The target is a DUF2283 domain-containing protein from Oscillatoriales.

Target sequence: MRIRYDREVDALYIELLSLAPGTAENRELTEDIIADYSPDGKLAGLEILDASQVLGEHLKEIIVEDASVGVIHQLALLMK

Starting antibody Fv, numbered sequentially along each chain: VH: EVQLVESGGVLVKPGGSLKLSCAASGFIFRGSYMSWVRQTPEKRLEWVATISRNGKTKYYTDDVKGRFTVSRDNARNNLFLQMSHLRSEDTGIYYCSRYGVPPSGSFWGRGTTLTVSS VL: DIQMTQSPTSLSVSVGETVTITCRISENINNNLAWYQQKEGKSPQLLVYAASNLVDGVPSRFSGSGSGTQYSLKINSLQSEDFGNYYCQHPSASGSTFGGGTKVEIK

Predicted structure:
Amino acid sequence: MRIRYDREVDALYIELLSLAPGTAENRELTEDIIADYSPDGKLAGLEILDASQVLGEHLKEIIVEDASVGVIHQLALLMK
Amino acid sequence: EVQLVESGGVLVKPGGSLKLSCAASGFIFRGSYMSWVRQTPEKRLEWVATISRNGKTKYYTDDVKGRFTVSRDNARNNLFLQMSHLRSEDTGIYYCSRYGVPPSGSFWGRGTTLTVSS
Amino acid sequence: DIQMTQSPTSLSVSVGETVTITCRISENINNNLAWYQQKEGKSPQLLVYAASNLVDGVPSRFSGSGSGTQYSLKINSLQSEDFGNYYCQHPSASGSTFGGGTKVEIK
């Protein structure tokens, strides 16, 4: 799983599967959220547009948590 | 299936004007930054212009500022490049390009050929 | 003002040979580098992004490497369909930069 934030276009991408260029089937979930599906119907990724507005303070960090252990990772995305 | 189809490239004399079009399909057009990239006869690739999702932010390479205008029609899934004061160095193949948020989402059209010659 | 120097400008090689193309950049671009292949009469096609990530469907004989200001594309055991032009790119919404290109042709 790969999370990518593009600061120039203010978009967050959560990559679940790699796809060949031009093969994703885009489905608009909301005005700001696009789901990318593989040709065989699997969810390949999520695009969050205007991510700083949509996520606000939550864009500043990503928390990975295991229910039995607690916080495993805490990653800063927008440090300043 | 993503498709980008450029049109409008022709032979034009220096000082002339021309509008290129790009028809987009197979993706959420209004959700993407879009670019024009040209390829010179020497096979060099040169970025020309980028336009934001809503069309309010536009970027241009220095060589074309004041001469070229990028625009988009999100209702019809079209990207445009209005060119004026054309020079021989503007000769090339003009590609419509999707700026991919995942880099693997980047995609280029087939190109349209502009020749600026006496 | 990013300048990209791609070398060599051209290669004449046989099927089965290993090819390495290098891209040097005037400043650290933190692995934000892509490689494109352009076959005769076609538009450029993305091979590698973020310096080393192979696009799905690209043969495993292609690999990208490097960091900072110097990056390479390697083609192990070149096949007949691999002849064409190759370009490095620093992608940017506000101004992409391309290397000068490398023509890979049959010996």
């Amino acid at each position: 799983m790969r999370i990518r934030y593009d600061r120039e276009v203010d978009a967050l991408y959560i990559e679940l599967l790699s796809l060949a260029p031009g093969t994703a089937e885009n489905r608009e979930l909301t005005e700001d959220i696009i789901a990318d599906y593989s040709p065989d119907g699997k969810l390949a990724g999520l695009e969050i547009l205007d991510a700083s507005q949509v996520l606000g303070e939550h864009l500043k960090e990503i928390i990975v948590e295991d229910a039995s252990v607690g916080v495993i990772h805490q990653l800063a995305l927008l440090m300043k | 299936e993503v498709q980008l189809v450029e049109s409008g490239g022709v032979l034009v004399k220096p000082g002339g004007s021309l509008k290129l079009s790009c028809a987009a399909s197979g993706f959420i057009f209004r959700g993407s930054y879009m670019s024009w990239v040209r390829q010179t006869p020497e096979k060099r690739l040169e970025w020309v212009a980028t336009i934001s999702r809503n069309g309010k932010t536009k970027y241009y390479t220095d060589d074309v500022k004041g001469r070229f205008t990028v625009s988009r029609d999100n209702a019809r899934n079209n990207l445009f490049l209005q060119m004026s004061h054309l020079r021989s160095e503007d000769t090339g193949i003009y590609y419509c390009s999707r700026y991919g948020v995942p880099p693997s989402g980047s995609f280029w059209g087939r190109g349209t050929t502009l020749t600026v010659s006496s | 003002d990013i300048q990209m120097t791609q070398s060599p400008t051209s290669l004449s090689v046989s099927v089965g040979e290993t090819v390495t193309i290098t891209c040097r950049i005037s400043e650290n671009i933190n692995n934000n580098l892509a490689w494109y292949q352009q076959k005769e009469g076609k538009s450029p096609q993305l091979l590698v992004y973020a310096a080393s990530n192979l696009v799905d469907g690209v043969p495993s004989r292609f690999s990208g490497s490097g960091s900072g200001t110097q990056y390479s594309l390697k083609i192990n055991s070149l096949q007949s369909e691999d002849f064409g032009n190759y370009y490095c790119q620093h992608p940017s919404a506000s101004g992409s930069t391309f290397g000068g290109g490398t023509k890979v042709e049959i010996k």

All structures and effects on binding here are computed rather than measured, and reflect how a structure prediction model judges the interface.

Trial 1 makes the light-chain replacement P91Y, which ranks lower than the starting design in the prediction. The proline, in CDR-L3, only grazes target E8, and the larger tyrosine does no more. Heavy-chain R30 gains a hydrogen bond to the backbone of target E31, so the contacts do not explain the drop.

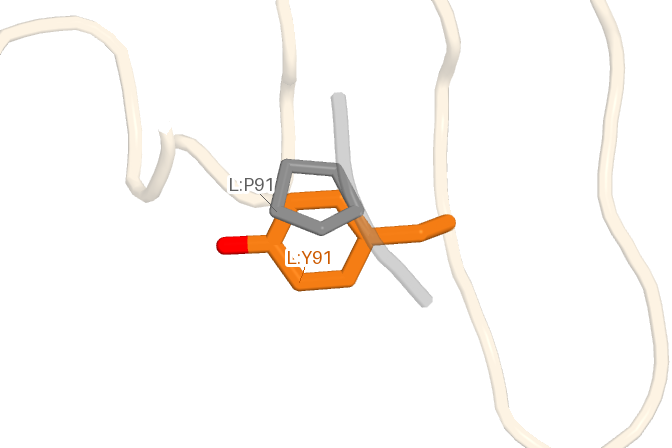
Light-chain P91Y, with no target residue near enough to draw; close-ups show the old side chain in gray, the new one in orange and target residues in blue. Dashes in these pictures mark polar contacts in a single prediction; the description keeps to bonds found in a majority of the models.

Trial 2 tries heavy-chain Y99F and comes out behind in the prediction. This CDR-H3 tyrosine rests against target D6 and V9 and hydrogen-bonds to D6. With phenylalanine, the complex cannot be modelled reliably. Only the hydroxyl has been removed, which suggests that its bond to the aspartate helps position the antibody.

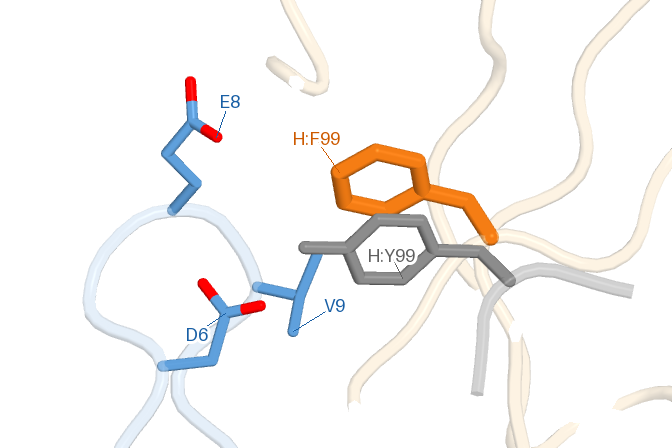
Heavy-chain Y99F beside target D6, E8 and V9.

Heavy-chain I28T/R53M, in trial 3, is expected to be a much weaker binder. I28 in CDR-H1 lies against target N26 and I34, with a backbone hydrogen bond to N26. R53 in CDR-H2 bonds to the backbone of target V9, touches L49 and forms a salt bridge with D50. Threonine offers less nonpolar surface, and methionine cannot supply arginine's polar bonds. The variant's placement is uncertain, and either replacement could be responsible.

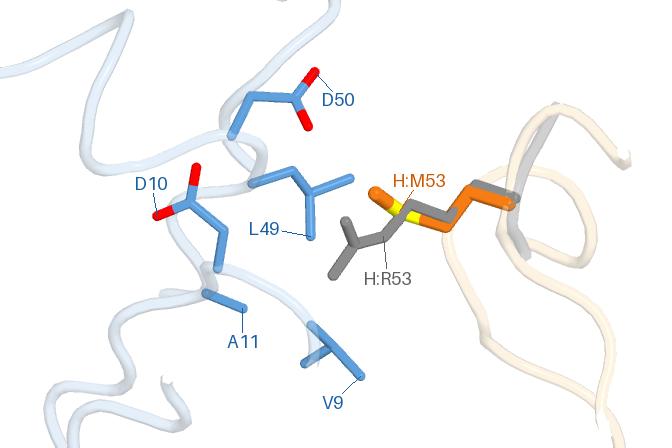
Heavy-chain R53M, overlaid on the earlier design's pose, near target V9, L49 and D50.

Trial 4, light-chain Y49W, leaves the predicted ranking about level. The framework tyrosine brushes target E15, while tryptophan leans on target R2. An aromatic ring can sit well against arginine, but this exchange brings no evident benefit and is not kept.

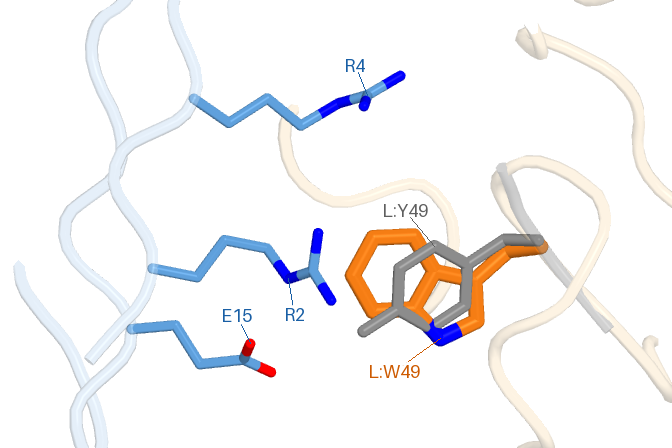
Light-chain Y49W with target R2, R4 and E15.

In trial 5, heavy-chain F27S brings a large predicted loss. The phenylalanine hardly reaches target N26, yet with serine there the antibody finds no dependable placement. An aromatic residue at this position often supports the fold of CDR-H1, so its value may be structural.

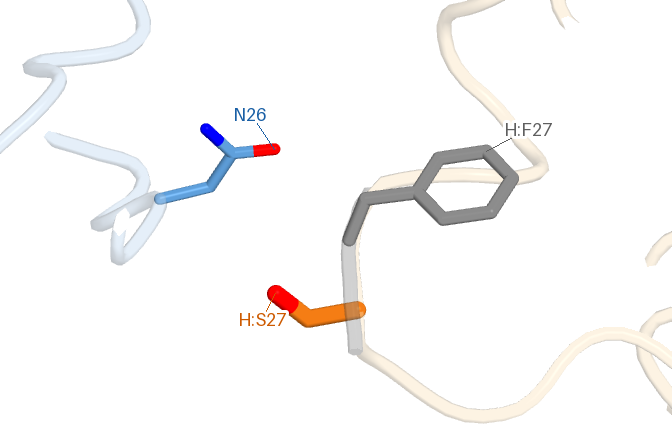
Heavy-chain F27S, overlaid on the earlier design's pose, near target N26.

Trial 6 pairs heavy-chain P102S with light-chain S94D, for little predicted change. In CDR-H3, the serine keeps proline's contact with target Y13, and nearby heavy-chain S104 now touches target L19 and makes a backbone-to-backbone hydrogen bond with G22. In CDR-L3, the aspartate loses serine's hydrogen bond to target E8 and puts a like charge beside it. A benefit and a cost may be cancelling, and the starting design remains the running best.

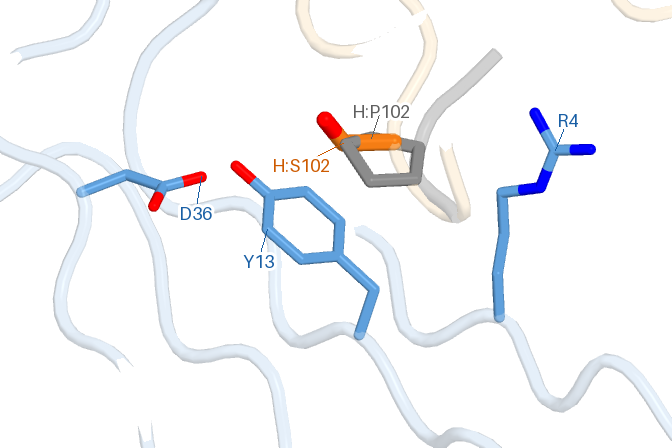
Heavy-chain P102S with target R4, Y13 and D36.

With heavy-chain F27H/I28Q, trial 7 falls far behind in the prediction. Both of these nonpolar CDR-H1 residues become polar, and no trustworthy arrangement of the complex emerges. Their effects cannot be separated, but the result fits a need for hydrophobic side chains in this stretch, near target N26 and I34.

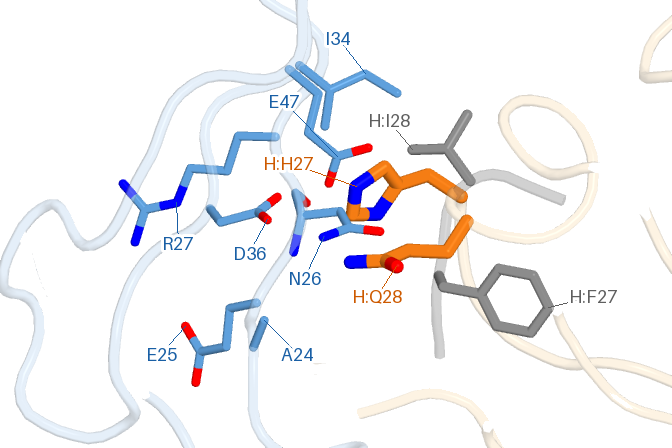
Heavy-chain F27H/I28Q, overlaid on the earlier design's pose, near target N26, I34 and E47.

Trial 8 combines heavy-chain G31R with light-chain D56S and comes out ahead in the prediction. The CDR-H1 glycine scarcely meets target L49. Arginine reaches along I34 and L49 and forms salt bridges with E28 and E31, matching a patch that is both greasy and acidic. In CDR-L2, serine keeps aspartate's contacts with target S18 and L19 while shedding a negative charge.

Heavy-chain I28 picks up contact with target E28 but loses its backbone bond to N26, and heavy-chain R53 loses its salt bridge to target D50. Neither replacement can take the credit alone, and both enter the running best.

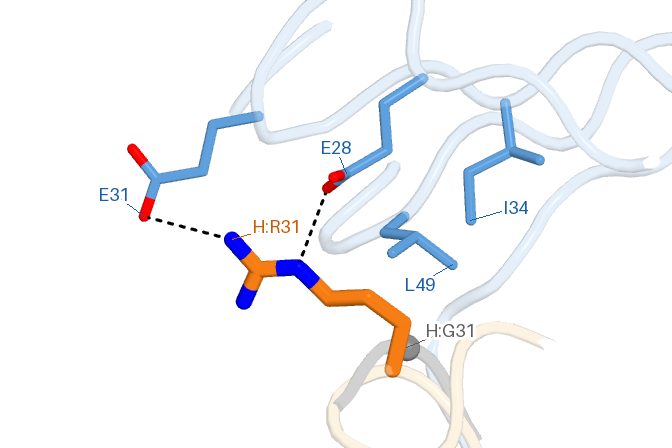
Heavy-chain G31R among target E28, E31, I34 and L49.

Trial 9 introduces heavy-chain R31F and light-chain Y49W, and is expected to bind much more weakly. Phenylalanine covers the same target residues as arginine but cannot form salt bridges. Tryptophan moves against target R2 and R4, giving up a hydrogen bond to E15 that the tyrosine makes in the running best. Contacts with target E8, P21 and G22 also go, though heavy-chain R53 regains its salt bridge. Y49W was neutral earlier, which casts suspicion on the phenylalanine, but the background has since changed.

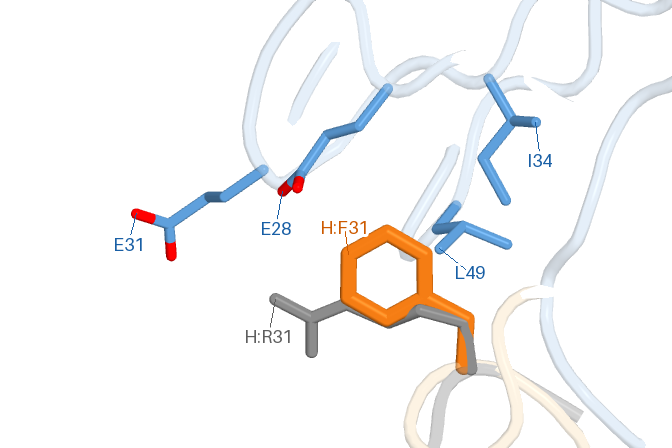
Heavy-chain R31F among target E28, E31, I34 and L49.

Heavy-chain S106D, in trial 10, ranks far lower in the prediction. The CDR-H3 serine skims target P21, whereas aspartate holds no lasting contact, and heavy-chain R31 loses its salt bridge to target E31. An unpartnered charge beside a nonpolar stretch of loop may be costly, though the contacts alone hardly explain so large a drop.

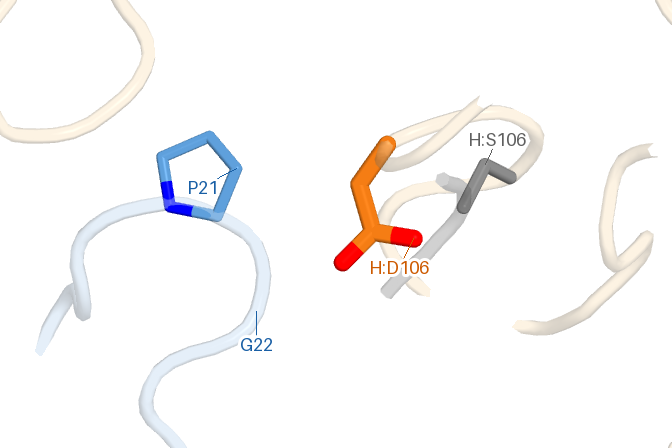
Heavy-chain S106D near target P21 and G22.

For trial 11, light-chain A93K gives a large predicted loss. The CDR-L3 alanine nestles against target E8 and hydrogen-bonds to it through the backbone. Lysine might seem a natural partner for glutamate, but the variant cannot be placed with confidence. A long side chain may disturb this close fit.

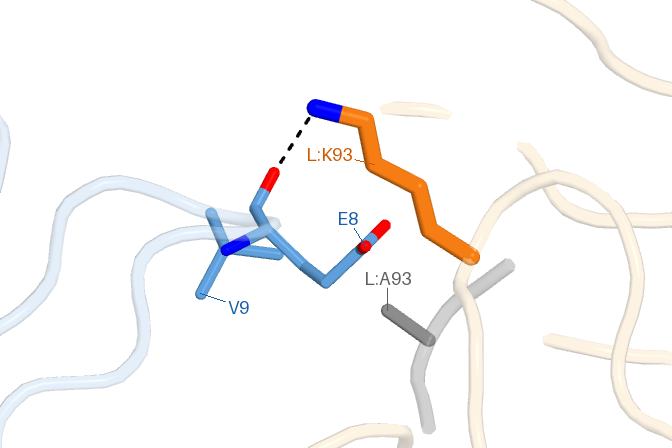
Light-chain A93K near target E8 and V9.

Trial 12 makes heavy-chain P102S on its own, and the result is a predicted gain. Serine again preserves the contact with target Y13, and heavy-chain S104 again meets target L19 and bonds to the G22 backbone. Removing proline's ring plausibly frees CDR-H3 to settle against this loop. The gain comes even though heavy-chain R31 loses its salt bridge to target E31, and it hints that S94D offset the benefit in trial 6. P102S joins the running best.

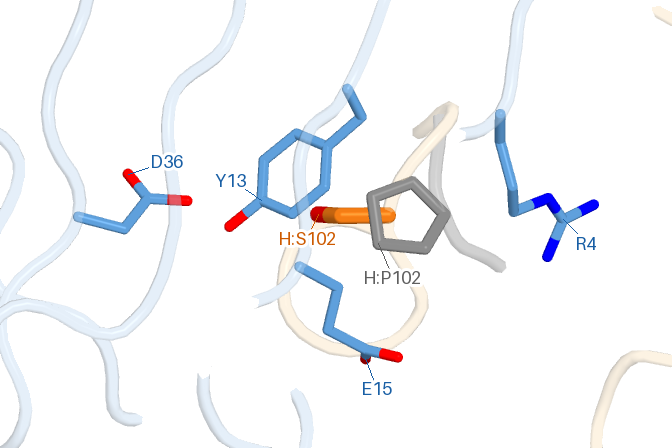
Heavy-chain P102S with target R4, Y13, E15 and D36.

Trial 13, heavy-chain R31Q/R98P, is expected to be a weaker binder. Glutamine keeps much of arginine's role, with a hydrogen bond to target E28 in place of the salt bridge. Proline at the base of CDR-H3 removes the salt bridge that R98 now makes with target E47. Heavy-chain V101 shifts from target R4 toward A11 and E47, and light-chain N32 loses its hydrogen bond to R4. A disturbed CDR-H3 is a plausible cause, although neither replacement is tested alone.

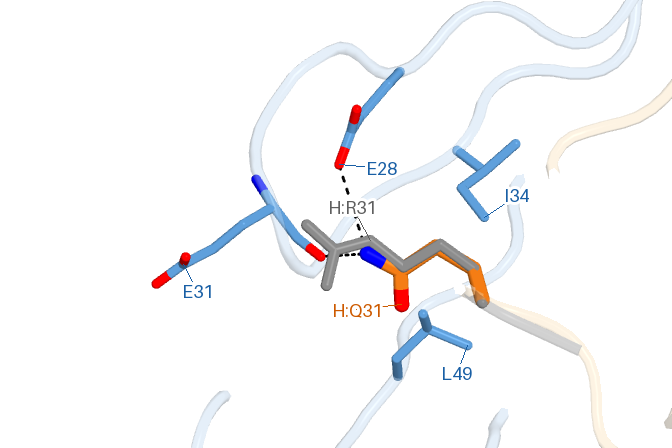
Heavy-chain R31Q among target E28, E31, I34 and L49.

In trial 14, heavy-chain V101I with light-chain N32Y ranks lower in the prediction. Isoleucine retains valine's contacts with target R4, D6 and Y13, adding Y5 and a backbone hydrogen bond to R4. In CDR-L1, tyrosine bonds to target D6 where asparagine bonded to R4. The added contacts do not pay off, perhaps because the larger side chains crowd the same target strand.

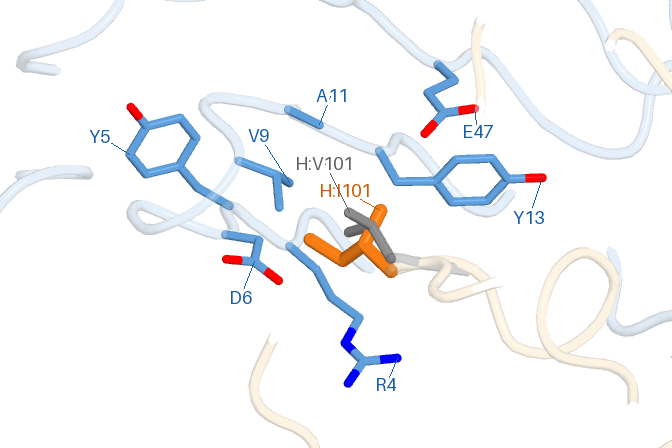
Heavy-chain V101I with target R4, Y5, D6 and Y13.

Trial 15 joins heavy-chain R31N to light-chain S92N and comes out far behind in the prediction. At heavy-chain 31, asparagine reaches only target L49. At light-chain 92, it touches target E8 without serine's hydrogen bond. Some contacts appear elsewhere, but the heavy-chain R98 salt bridge to target E47 and the light-chain N32 bond to target R4 disappear. The changes are too widespread to pin on either replacement.

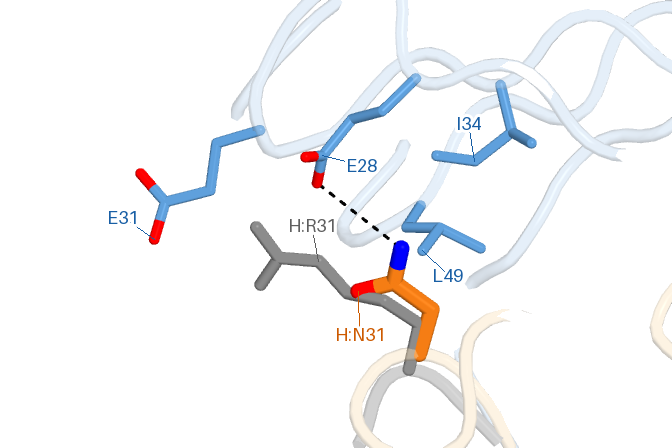
Heavy-chain R31N with target E28, E31, I34 and L49.

Light-chain G95S, in trial 16, makes no appreciable predicted difference. Neither glycine nor serine at this CDR-L3 position stays in touch with the target, which probably explains the tolerance. The running best keeps glycine.

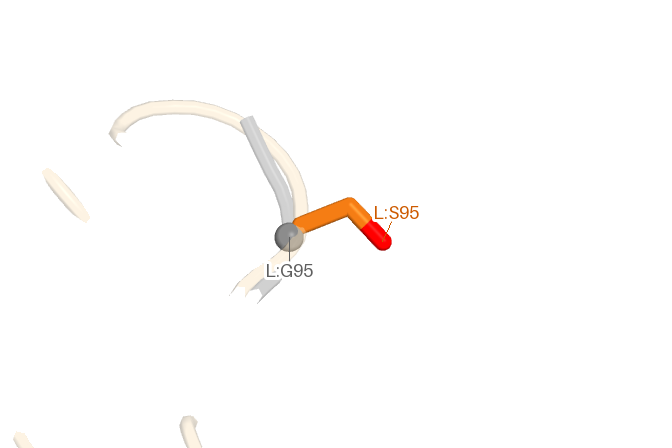
Light-chain G95S, with no target residue near enough to draw.

Trial 17 tests heavy-chain R31L with light-chain A93Y, for a large predicted loss. Leucine keeps the nonpolar contacts with target I34 and L49 but none of arginine's polar ones. Tyrosine retains the backbone bond to target E8 and spreads onto D6 and V9. Meanwhile, heavy-chain Y99 loses its hold on D6, and heavy-chain R53 its bond to V9. The new ring may be displacing useful interactions, which would fit the result with lysine at light-chain 93.

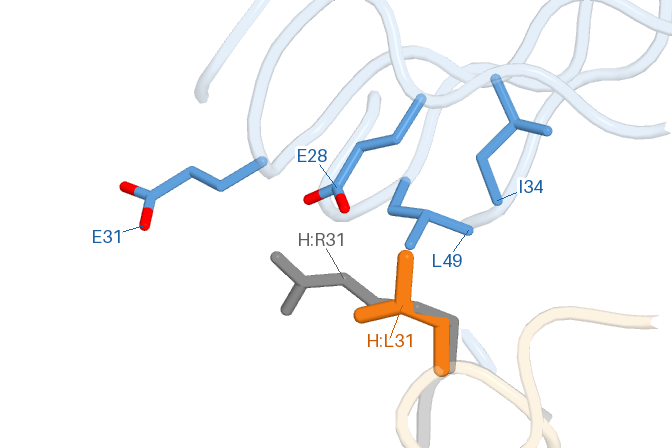
Heavy-chain R31L with target E28, E31, I34 and L49.

In trial 18, heavy-chain R31A ranks about even with the running best in the prediction. Alanine gives up the bonds to target E28 and E31 and only brushes I34 and L49. Arginine's contacts therefore seem dispensable in this background, and their removal alone is unlikely to explain the earlier losses involving this position. The running best is unchanged.

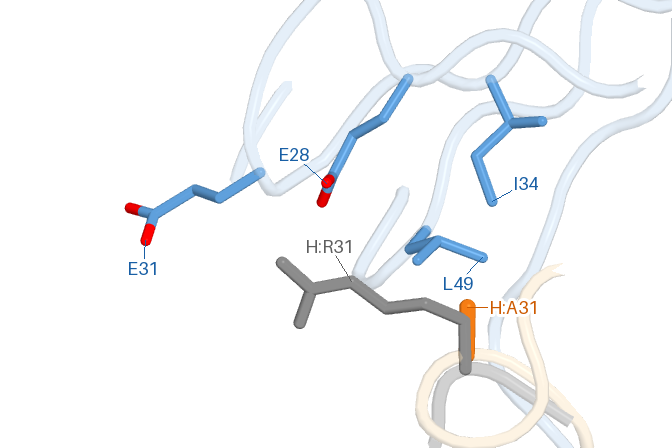
Heavy-chain R31A with target E28, E31, I34 and L49.

The best design overall is that of trial 12, carrying heavy-chain G31R/P102S and light-chain D56S. It ranks far higher than the start in the prediction, and its modelled interface is moderately confident.

Final sequence: VH: EVQLVESGGVLVKPGGSLKLSCAASGFIFRRSYMSWVRQTPEKRLEWVATISRNGKTKYYTDDVKGRFTVSRDNARNNLFLQMSHLRSEDTGIYYCSRYGVSPSGSFWGRGTTLTVSS VL: DIQMTQSPTSLSVSVGETVTITCRISENINNNLAWYQQKEGKSPQLLVYAASNLVSGVPSRFSGSGSGTQYSLKINSLQSEDFGNYYCQHPSASGSTFGGGTKVEIK

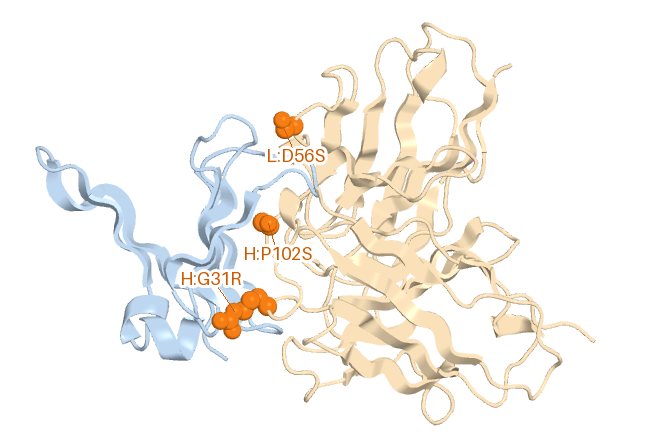
The final complex, with the target in pale blue, the antibody in pale orange and side chains that differ from the start as orange spheres.

Against this target, the predictions favor tyrosine at heavy-chain 99, with its hydroxyl on target D6, and small residues at light-chain 92 to 94 that hydrogen-bond to target E8. They favor serine over proline at heavy-chain 102, apparently letting S104 meet the target's L19 to G22 loop. Phenylalanine at heavy-chain 27 appears important. Evidence from paired replacements also supports keeping heavy-chain I28, R53, R98 and V101, along with light-chain N32 and S56. At heavy-chain 31, arginine suits the target's mixed acidic and nonpolar patch, but alanine does about as well.

The predictions disfavor aspartate at heavy-chain 106, tyrosine at light-chain 91 and bulk at light-chain 93. Extra contacts are no guarantee of predicted improvement, especially when they come at the expense of the existing hydrogen bonds to target R4, D6, E8 and V9.